Antibody edits against a phage gp6-like head-tail connector protein

This site poses a mixed chemical problem: a binder must accommodate an extended strand with exposed backbone, a hydrophobic patch, and a helical surface where acidic and basic side chains lie close together. The target was a phage gp6-like head-tail connector protein from Bacilli, and the binder was an antibody Fv. All structures and outcomes here came from computational prediction, so real binding may differ.

Target sequence: MLQIDNVDSIKKAIRVDHDYDDDLIMQVYLPGAVNEVKSAVSLDEEDRDFYEDNPTFNLAVLNTIAHHYDNRSITSNEQAFEIPASSTKLIQTLRANLTKWRKENIEVIADES

Starting antibody: VH: EVQLVQSGAEVKKPGSSVKVSCKASGYTFVSANLHWVRQAPGQSLEWIGYINRRSGKTDYNQKFKNRATLTVDNPTNTAYMELSSLRSEDTAFYYCVNWRASFYYWGQGTLVTVSS VL: DIQLTQSPSTLSASVGDRVTITCRASESISSIFFNYLTWFQQKPGKAPKLLMYAADKLASGVPSRFSGSGSGTEFTLTISSLQPDDFATYYCQQRRISSSSFGQGTKVEVK

Folding the sequences together gives this model.
């Protein structure tokens, strides 16, 4: 499974075969992509564990990195930072999965007092 | 704030079994996963396993897989850890622990002493 | 199972010293923004107290003299200026969703 916290894994997934942009990928594109996907799903601290070892989340992040990296054109292109359509379906899936995950992984404990 | 309240101390003979209970009380959101950890006096912490209180799914540290059994009793909101074929090396404090990313809720611990 | 090895096992130090404890994992315990490494402080007769989670984040109420760093297989806990309350045993823990394990502990004692 590709590890999205490892630049070589990210580069393999987005098909980059050079080292010129390693710092840019890890310091800009990756954090930006993670923030965008989480903002669309959940930024709640209570939901942090939902993203651990989550293939759908990892794919949404990688697709977002690839999109922004591929659209890093010389001209200003603010629309290139929008979440791509392939990630929109993954985000919808993540929202549904989060609802199910909360039901299975979070309990409300209340006693009679 | 949640409290995890465990059953009292036990003294057991080698070869017998022990069953420690853990009941959650208070009001808050907690993980459905309840973990069990032990610590022999003066020794390090050792993870035994977990049980998901909603699904009943369990997983165990390989060291304990053939001797430990984790269960829940939904009507009483009580979880149990049973350890069989006890040896003197099993003398330890046994804890139930509910953890989330930035928080831990520990039971008060149950001393299990195994002696002849 | 993932083994965690702490070093040193015992550390003698004086108030005001900088103390560094390391924890090595037998395989990576990191993912994209998550280092599954937690640090605990334990005093005799007490349950462990959470110090740090996600390798570098302070738990609520923990003084800023505690700091953590590392990723992958190697992690450190640093106390920048040791205080009398800091003489204790320190444990690292890996806690993925489906499993956990602990280091053997590092005792920090008065020199």
């Amino acid at each position: 499974m590709l590890q999205i916290d490892n630049v070589d894994s990210i580069k393999k997934a987005i098909r980059v075969d050079h080292d010129y942009d390693d710092d840019l990928i890890m310091q800009v594109y990756l954090p930006g992509a993670v923030n965008e996907v989480k903002s669309a799903v959940s930024l709640d601290e209570e939901d942090r564990d939902f993203y651990e070892d989550n293939p759908t989340f990892n794919l949404a992040v990688l697709n977002t990195i690839a999109h922004h990296y591929d659209n890093r054109s010389i001209t200003s292109n603010e629309q290139a930072f929008e979440i791509p359509a392939s990630s929109t379906k993954l985000i919808q899936t993540l929202r549904a999965n989060l609802t199910k995950w909360r039901k299975e992984n979070i309990e409300v404990i209340a006693d009679e007092s | 704030e949640v409290q995890l309240v465990q059953s009292g101390a036990e003294v057991k003979k080698p070869g017998s079994s022990v069953k420690v209970s853990c009941k959650a009380s208070g009001y808050t959101f907690v993980s459905a996963n309840l973990h069990w950890v032990r610590q022999a006096p003066g020794q390090s912490l050792e993870w035994i396993g977990y049980i998901n209180r909603r699904s009943g799914k369990t997983d165990y540290n390989q060291k304990f897989k053939n001797r430990a059994t984790l269960t829940v009793d939904n009507p009483t909101n009580t979880a149990y850890m049973e350890l069989s074929s006890l040896r003197s090396e099993d003398t330890a404090f046994y804890y139930c622990v509910n953890w989330r990313a930035s928080f831990y809720y520990w039971g008060q611990g149950t001393l299990v002493t195994v002696s002849s | 199972d993932i083994q965690l090895t702490q070093s040193p096992s015992t550390l003698s130090a004086s108030v005001g010293d900088r103390v560094t404890i390391t924890c090595r994992a037998s395989e990576s315990i990191s993912s994209i923004f998550f280092n599954y490494l937690t640090w605990f402080q334990q005093k005799p007769g007490k349950a462990p107290k959470l110090l740090m989670y996600a390798a570098d984040k302070l738990a609520s109420g923990v003084p800023s003299r505690f700091s953590g760093s590392g990723s992958g297989t190697e992690f450190t806990l640093t106390i920048s200026s040791l205080q009398p309350d800091d003489f204790a045993t320190y444990y690292c823990q890996q806690r993925r969703i489906s499993s956990s394990s602990f280091g053997q502990g590092t005792k920090v004692e008065v020199k």

Numbering is sequential along each chain. Antibody residues are marked HC (heavy chain) or LC (light chain), and unmarked residues belong to the target. Each mutant was compared with the template, the best design up to that point, and its edits were carried forward only where stated.

LC Lys57Trp replaced a CDR-L2 lysine that grazed Arg48. The mutant ranked worse. No reliable pose emerged, so the cause was unclear, although a bulky indole may fit poorly at this charged edge.

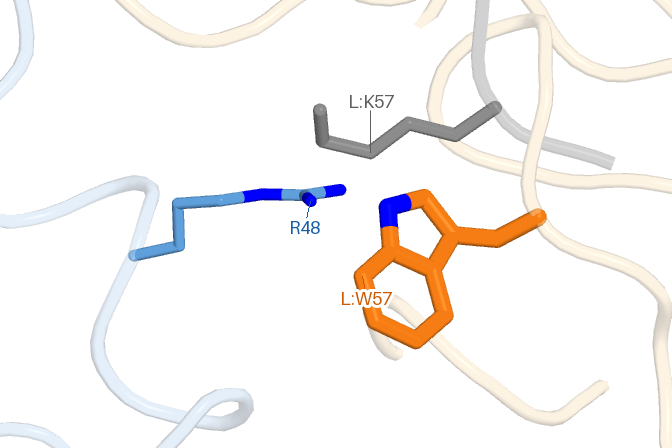
LC Lys57Trp near Arg48, with the old side chain gray, the new one orange and target residues blue. These views use one predicted model apiece and draw its polar contacts as dashes; the description keeps to bonds found in a majority of the models.

HC Thr28Gly removed a CDR-H1 side chain where the backbone hydrogen-bonded to that of Ile109. This mutant ranked better and became the template. The bond persisted and HC Val2 reached Ile109, while HC Ala101 left Arg48. Glycine may have let the loop settle more easily against the strand.

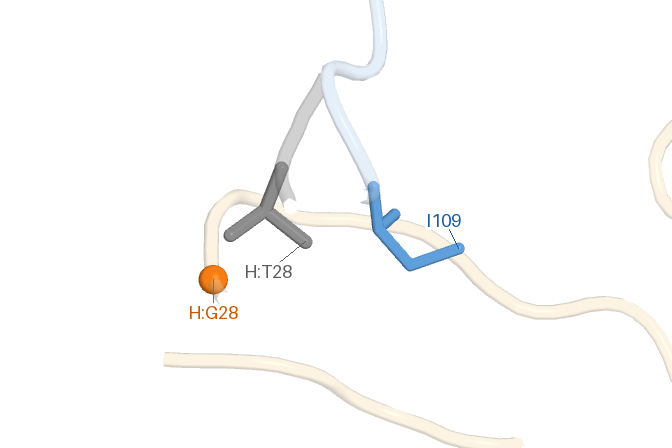
HC Thr28Gly beside Ile109.

LC Tyr36Trp enlarged a CDR-L1 residue that lay against Glu52 and hydrogen-bonded to the Asp53 backbone. The ranking hardly moved. Tryptophan kept only the Glu52 contact, and CDR-L3 lost salt bridges to Glu52 and Asp53. New heavy-chain contacts, including an HC Arg100 bridge to Glu46, may have compensated.

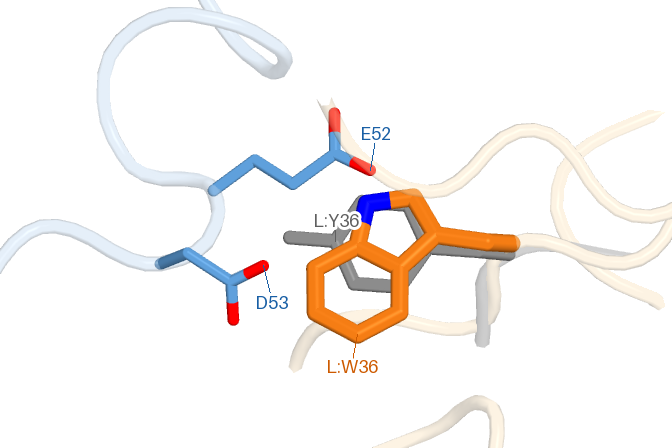
LC Tyr36Trp with Glu52 and Asp53, the old binder overlaid on the new pose.

HC Gly26Ser/Ala32Asp with LC Asp56Ser altered two CDR-H1 residues that paired with the backbone of Asp111 and Asn105, respectively, and a CDR-L2 residue without stable contact. The mutant ranked far worse and yielded no dependable pose. Disturbed strand pairing was a plausible cause, but no edit was isolated.

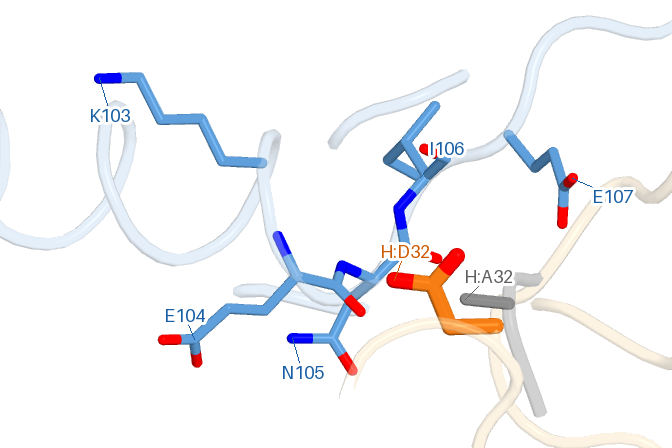
HC Ala32Asp near Lys103 through Glu107, the mutant overlaid on the earlier pose.

HC Phe29Glu put a charge in place of a CDR-H1 ring touching Glu46, Ile106 and Val108. It ranked higher and was adopted. Glutamate retained only Ile106, but HC Arg100 gained that residue too, HC Ser25 reached Ser113, and the HC Ala101 backbone bond moved from Asp49 to Glu46. Removing the ring may have let CDR-H3 reseat, despite a lost LC Arg95 bridge to Glu52.

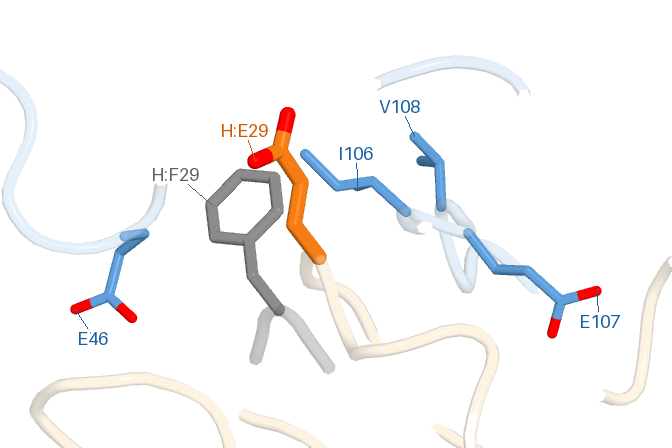
HC Phe29Glu with Glu46, Ile106 and Val108.

HC Tyr27Leu/Arg54Gln with LC Tyr36Asn changed residues contacting, respectively, Ala110 and Glu112; Glu104, Glu107 and the Lys103 backbone; and Arg48 and Glu52. The mutant ranked level with the template. The leucine kept Ala110, the glutamine kept Glu104 and bonded to the Ile106 backbone, and the asparagine only brushed Glu52. The lost contacts appeared dispensable or offset.

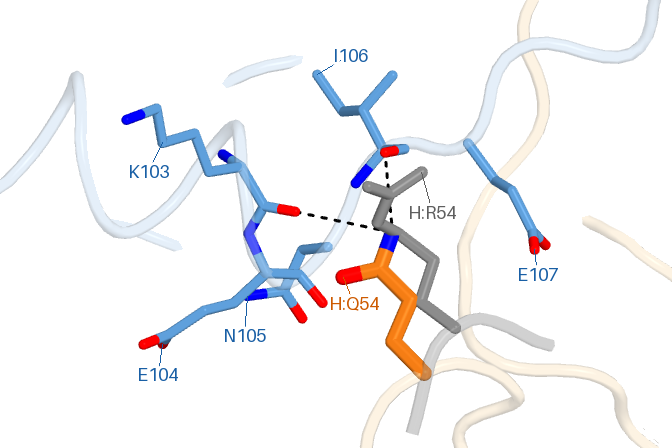
HC Arg54Gln beside Lys103 through Glu107.

HC Gly26Arg/Val30Tyr with LC Arg96Lys changed two backbone partners of Asp111 and Glu107, and a CDR-L3 residue salt-bridged to Glu52. This combination ranked lower. The tyrosine preserved the Glu107 pairing, but the Asp111 bond and the salt bridge disappeared, as did contacts with Ile109 by HC Val2 and Ser113 by HC Ser25. Any of these losses could have contributed.

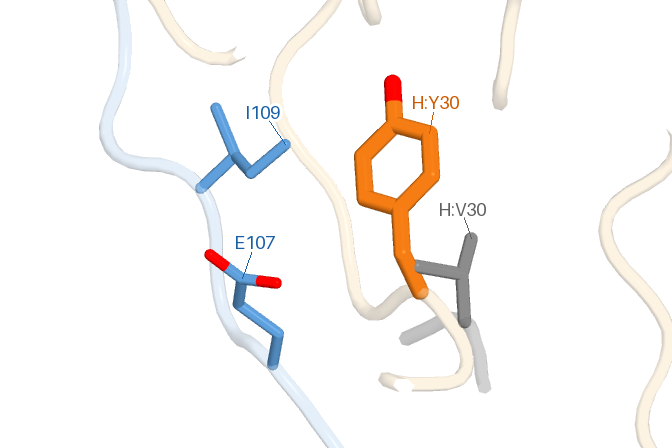
HC Val30Tyr with Glu107 and Ile109.

HC Arg54Lys/Ser102Thr with LC Phe34Glu replaced a CDR-H2 arginine bonded to the Lys103 backbone, a CDR-H3 serine bonded to Glu46, and a CDR-L1 ring resting on Arg48. The mutant ranked better and took over as template. The lysine bonded to both the Lys103 and Ile106 backbones, the threonine added packing against Glu45 and Glu46, and the glutamate formed salt bridges with Lys38 and Arg48. CDR-L3 also gained contacts with Glu52. Charge matching probably helped, though the credit could not be divided.

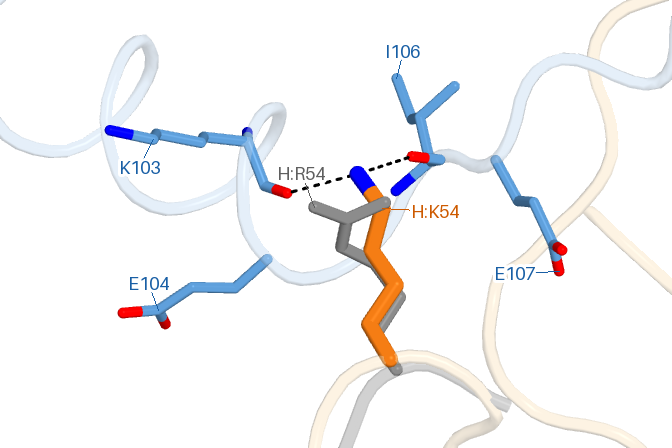
HC Arg54Lys with Lys103, Glu104, Ile106 and Glu107.

LC Phe33Thr shrank a CDR-L1 residue covering Ile4, Leu30, Val34 and Val61. The ranking was essentially unchanged. Threonine touched Val34 and Phe57, suggesting that this hydrophobic patch did not require an aromatic ring.

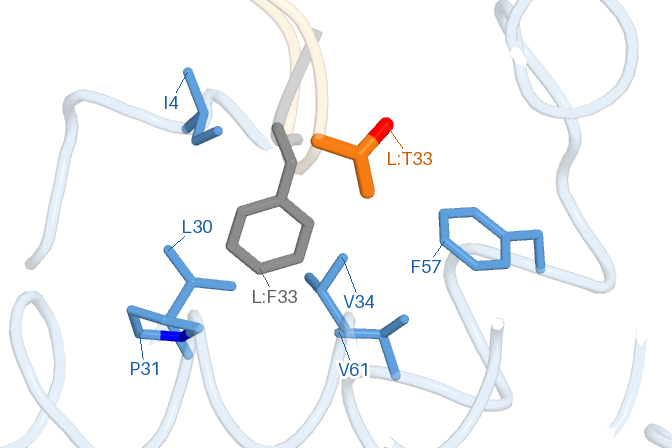
LC Phe33Thr among Ile4, Leu30, Val34, Phe57 and Val61.

HC Gly28Val with LC Glu34Leu/Lys57Asn changed the backbone partner of Ile109, the glutamate bridging Lys38 and Arg48, and a lysine close to the like-charged Arg48. The result ranked worse. Leucine touched Arg48 without either bridge, and asparagine had no lasting contact. Valine kept the backbone bond, but HC Val2 and HC Ala24 lost Ile109. A branched side chain may have crowded this spot, like the original threonine, though the lost bridges could equally explain the decline.

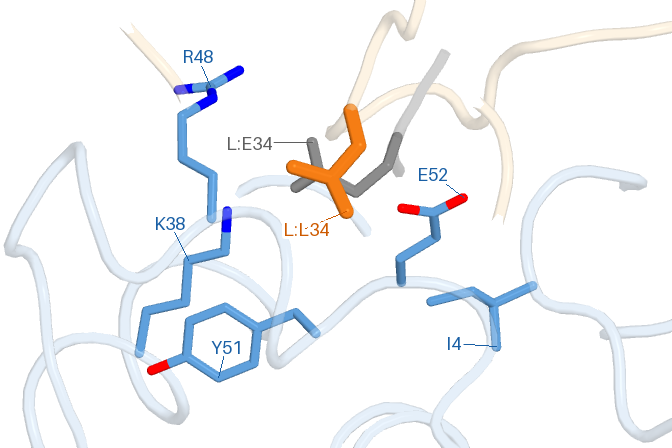
LC Glu34Leu with Lys38 and Arg48.

HC Tyr27Leu, now alone, replaced a ring lying against Ala110 and Glu112. It ranked neither higher nor lower. Leucine again kept only Ala110, implying that the Glu112 contact added little.

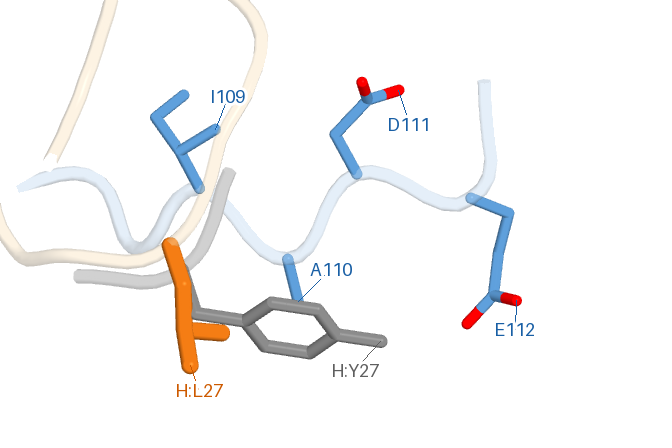
HC Tyr27Leu beside Ala110 and Glu112.

HC Val30Thr/Arg53Lys with LC Arg95Tyr altered a valine against Glu107 and Ile109, a CDR-H2 arginine that lay along Glu107 and salt-bridged it, and a CDR-L3 arginine bridged to Asp49. This mutant ranked lower. Threonine added a hydrogen bond to the Glu107 backbone but lost its packing, lysine kept only the bridge, and tyrosine bonded to Arg48. LC Arg96 also lost Glu52 and Asp53. The new polar contacts apparently did not repay these losses.

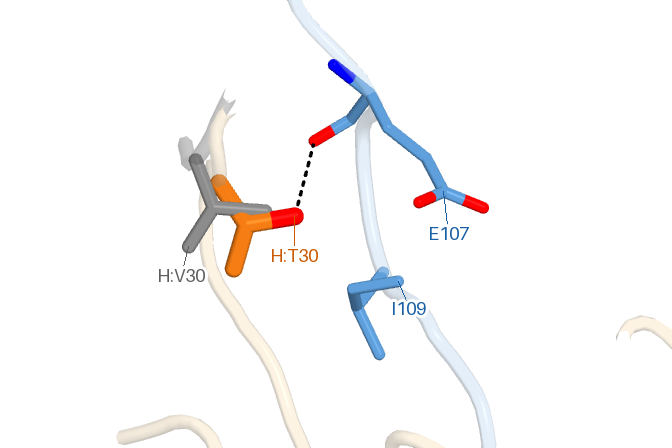
HC Val30Thr with Glu107 and Ile109.

LC Ser31Asn changed a CDR-L1 residue that skimmed Gln3 and Ile4. No real shift in rank followed. Asparagine made similarly faint contact with Ile4 and Asp53, as expected of a peripheral position.

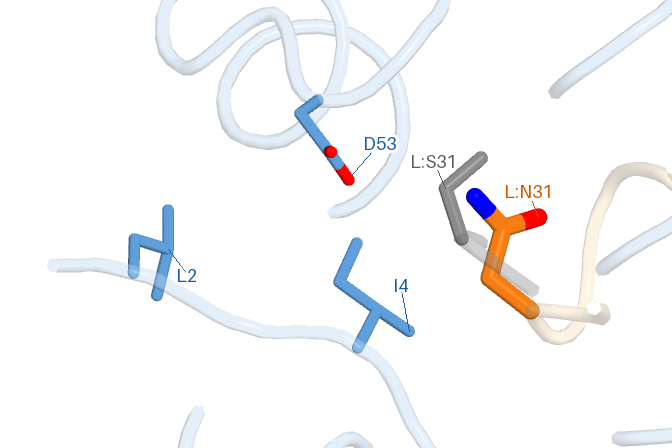
LC Ser31Asn near Leu2, Ile4 and Asp53.

HC Asn52Gly removed a CDR-H2 side chain hydrogen-bonded to the Glu104 backbone. The mutant ranked about the same. Glycine made no persistent contact, but HC Lys54 settled against Glu104, perhaps making up the difference.

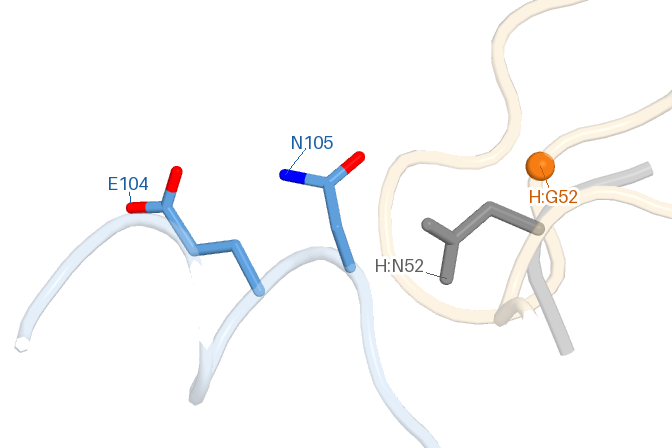
HC Asn52Gly beside Glu104 and Asn105.

LC Tyr53Arg/Lys57Glu/Arg95Tyr replaced a framework tyrosine grazing Glu45, the lysine near Arg48, and the arginine bridged to Asp49. It ranked far lower. The new arginine formed a salt bridge with Glu45, but the glutamate also lay near that acid, and the new tyrosine had no stable partner. HC Ala101 lost Arg48, and LC Ile97 lost its backbone bond to Glu52. Repulsion and a loosened CDR-L3 may both have contributed.

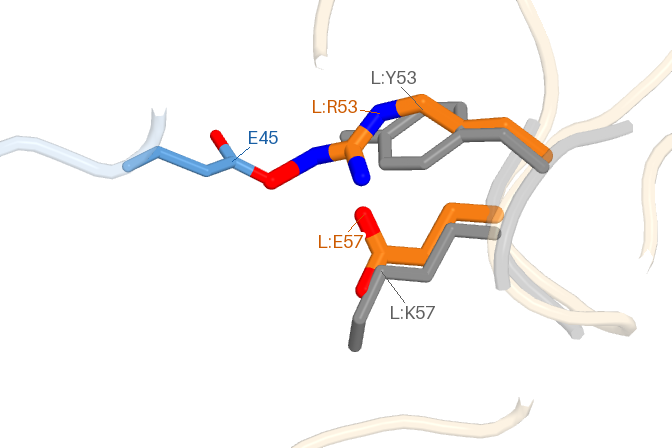
LC Lys57Glu/Tyr53Arg near Glu45, the old binder overlaid on the new pose.

LC Phe33Leu/Ala54Glu/Ile97Arg changed the ring on the hydrophobic patch, a CDR-L2 alanine just reaching Arg48, and a CDR-L3 isoleucine touching Glu52. The mutant ranked higher and was kept. Leucine nestled against Leu30, Pro31 and Val34. Glutamate formed a salt bridge with Arg48 despite the nearby Glu45, which LC Lys57 now engaged. Arginine preserved the backbone bond to Glu52 and added a bridge to Asp53, while LC Arg95 lost Asp49. Better charge pairing was a likely explanation, although the edits were tested only together.

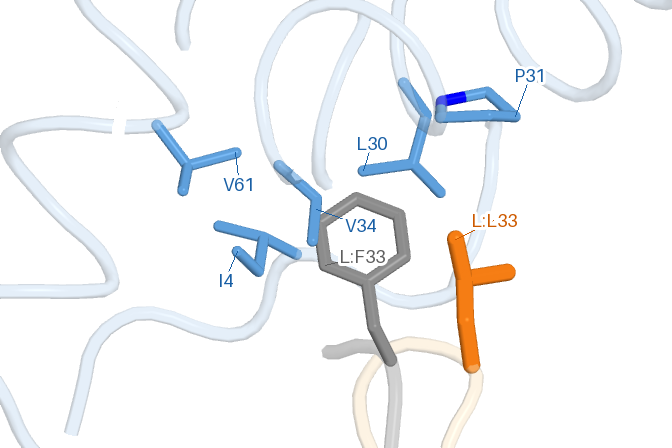
LC Phe33Leu among Ile4, Leu30, Pro31, Val34 and Val61.

That mutant was the best overall, ranking far better than the start with a confidently predicted interface. It carried HC Thr28Gly/Phe29Glu/Arg54Lys/Ser102Thr and LC Phe33Leu/Phe34Glu/Ala54Glu/Ile97Arg.

Final antibody: VH: EVQLVQSGAEVKKPGSSVKVSCKASGYGEVSANLHWVRQAPGQSLEWIGYINRKSGKTDYNQKFKNRATLTVDNPTNTAYMELSSLRSEDTAFYYCVNWRATFYYWGQGTLVTVSS VL: DIQLTQSPSTLSASVGDRVTITCRASESISSILENYLTWFQQKPGKAPKLLMYEADKLASGVPSRFSGSGSGTEFTLTISSLQPDDFATYYCQQRRRSSSSFGQGTKVEVK

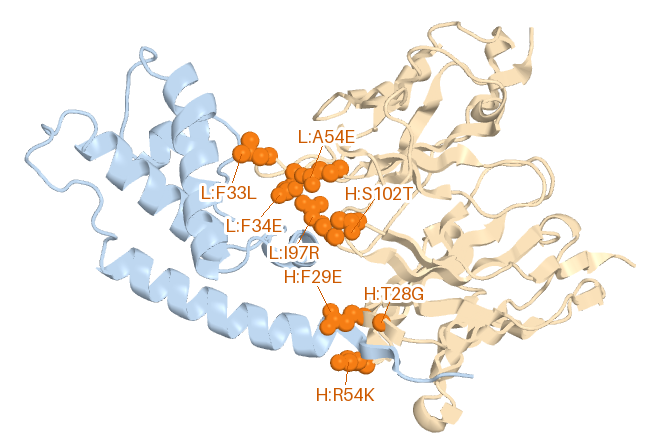
The final complex, with the target pale blue, the antibody pale orange, and side chains that differ from the start as orange spheres.

The predictions favored a CDR-H1 that pairs by its backbone with Asn105, Glu107, Ile109 and Asp111, using HC Gly26, Gly28, Val30 and Ala32. Glutamate was preferred to phenylalanine at HC 29. Nearby, HC Arg53 paired with Glu107, HC Lys54 donated hydrogen bonds to the target backbone, and HC Thr102 engaged Glu46. On the light chain, the favored pattern was acids at LC 34 and 54 facing the Lys38 and Arg48 region, lysine at LC 57 facing Glu45, and arginines at LC 96 and 97 facing Glu52 and Asp53. A medium-sized hydrophobic residue sufficed at LC 33, while HC 27, HC 52, LC 31 and LC 36 tolerated change.

The predictions argued against enlarging the small CDR-H1 residues or replacing HC Val30, LC Glu34, LC Lys57 or LC Arg95. Apart from LC Lys57Trp and the preference for glycine over threonine at HC 28, these cautions rest on mutants with several edits.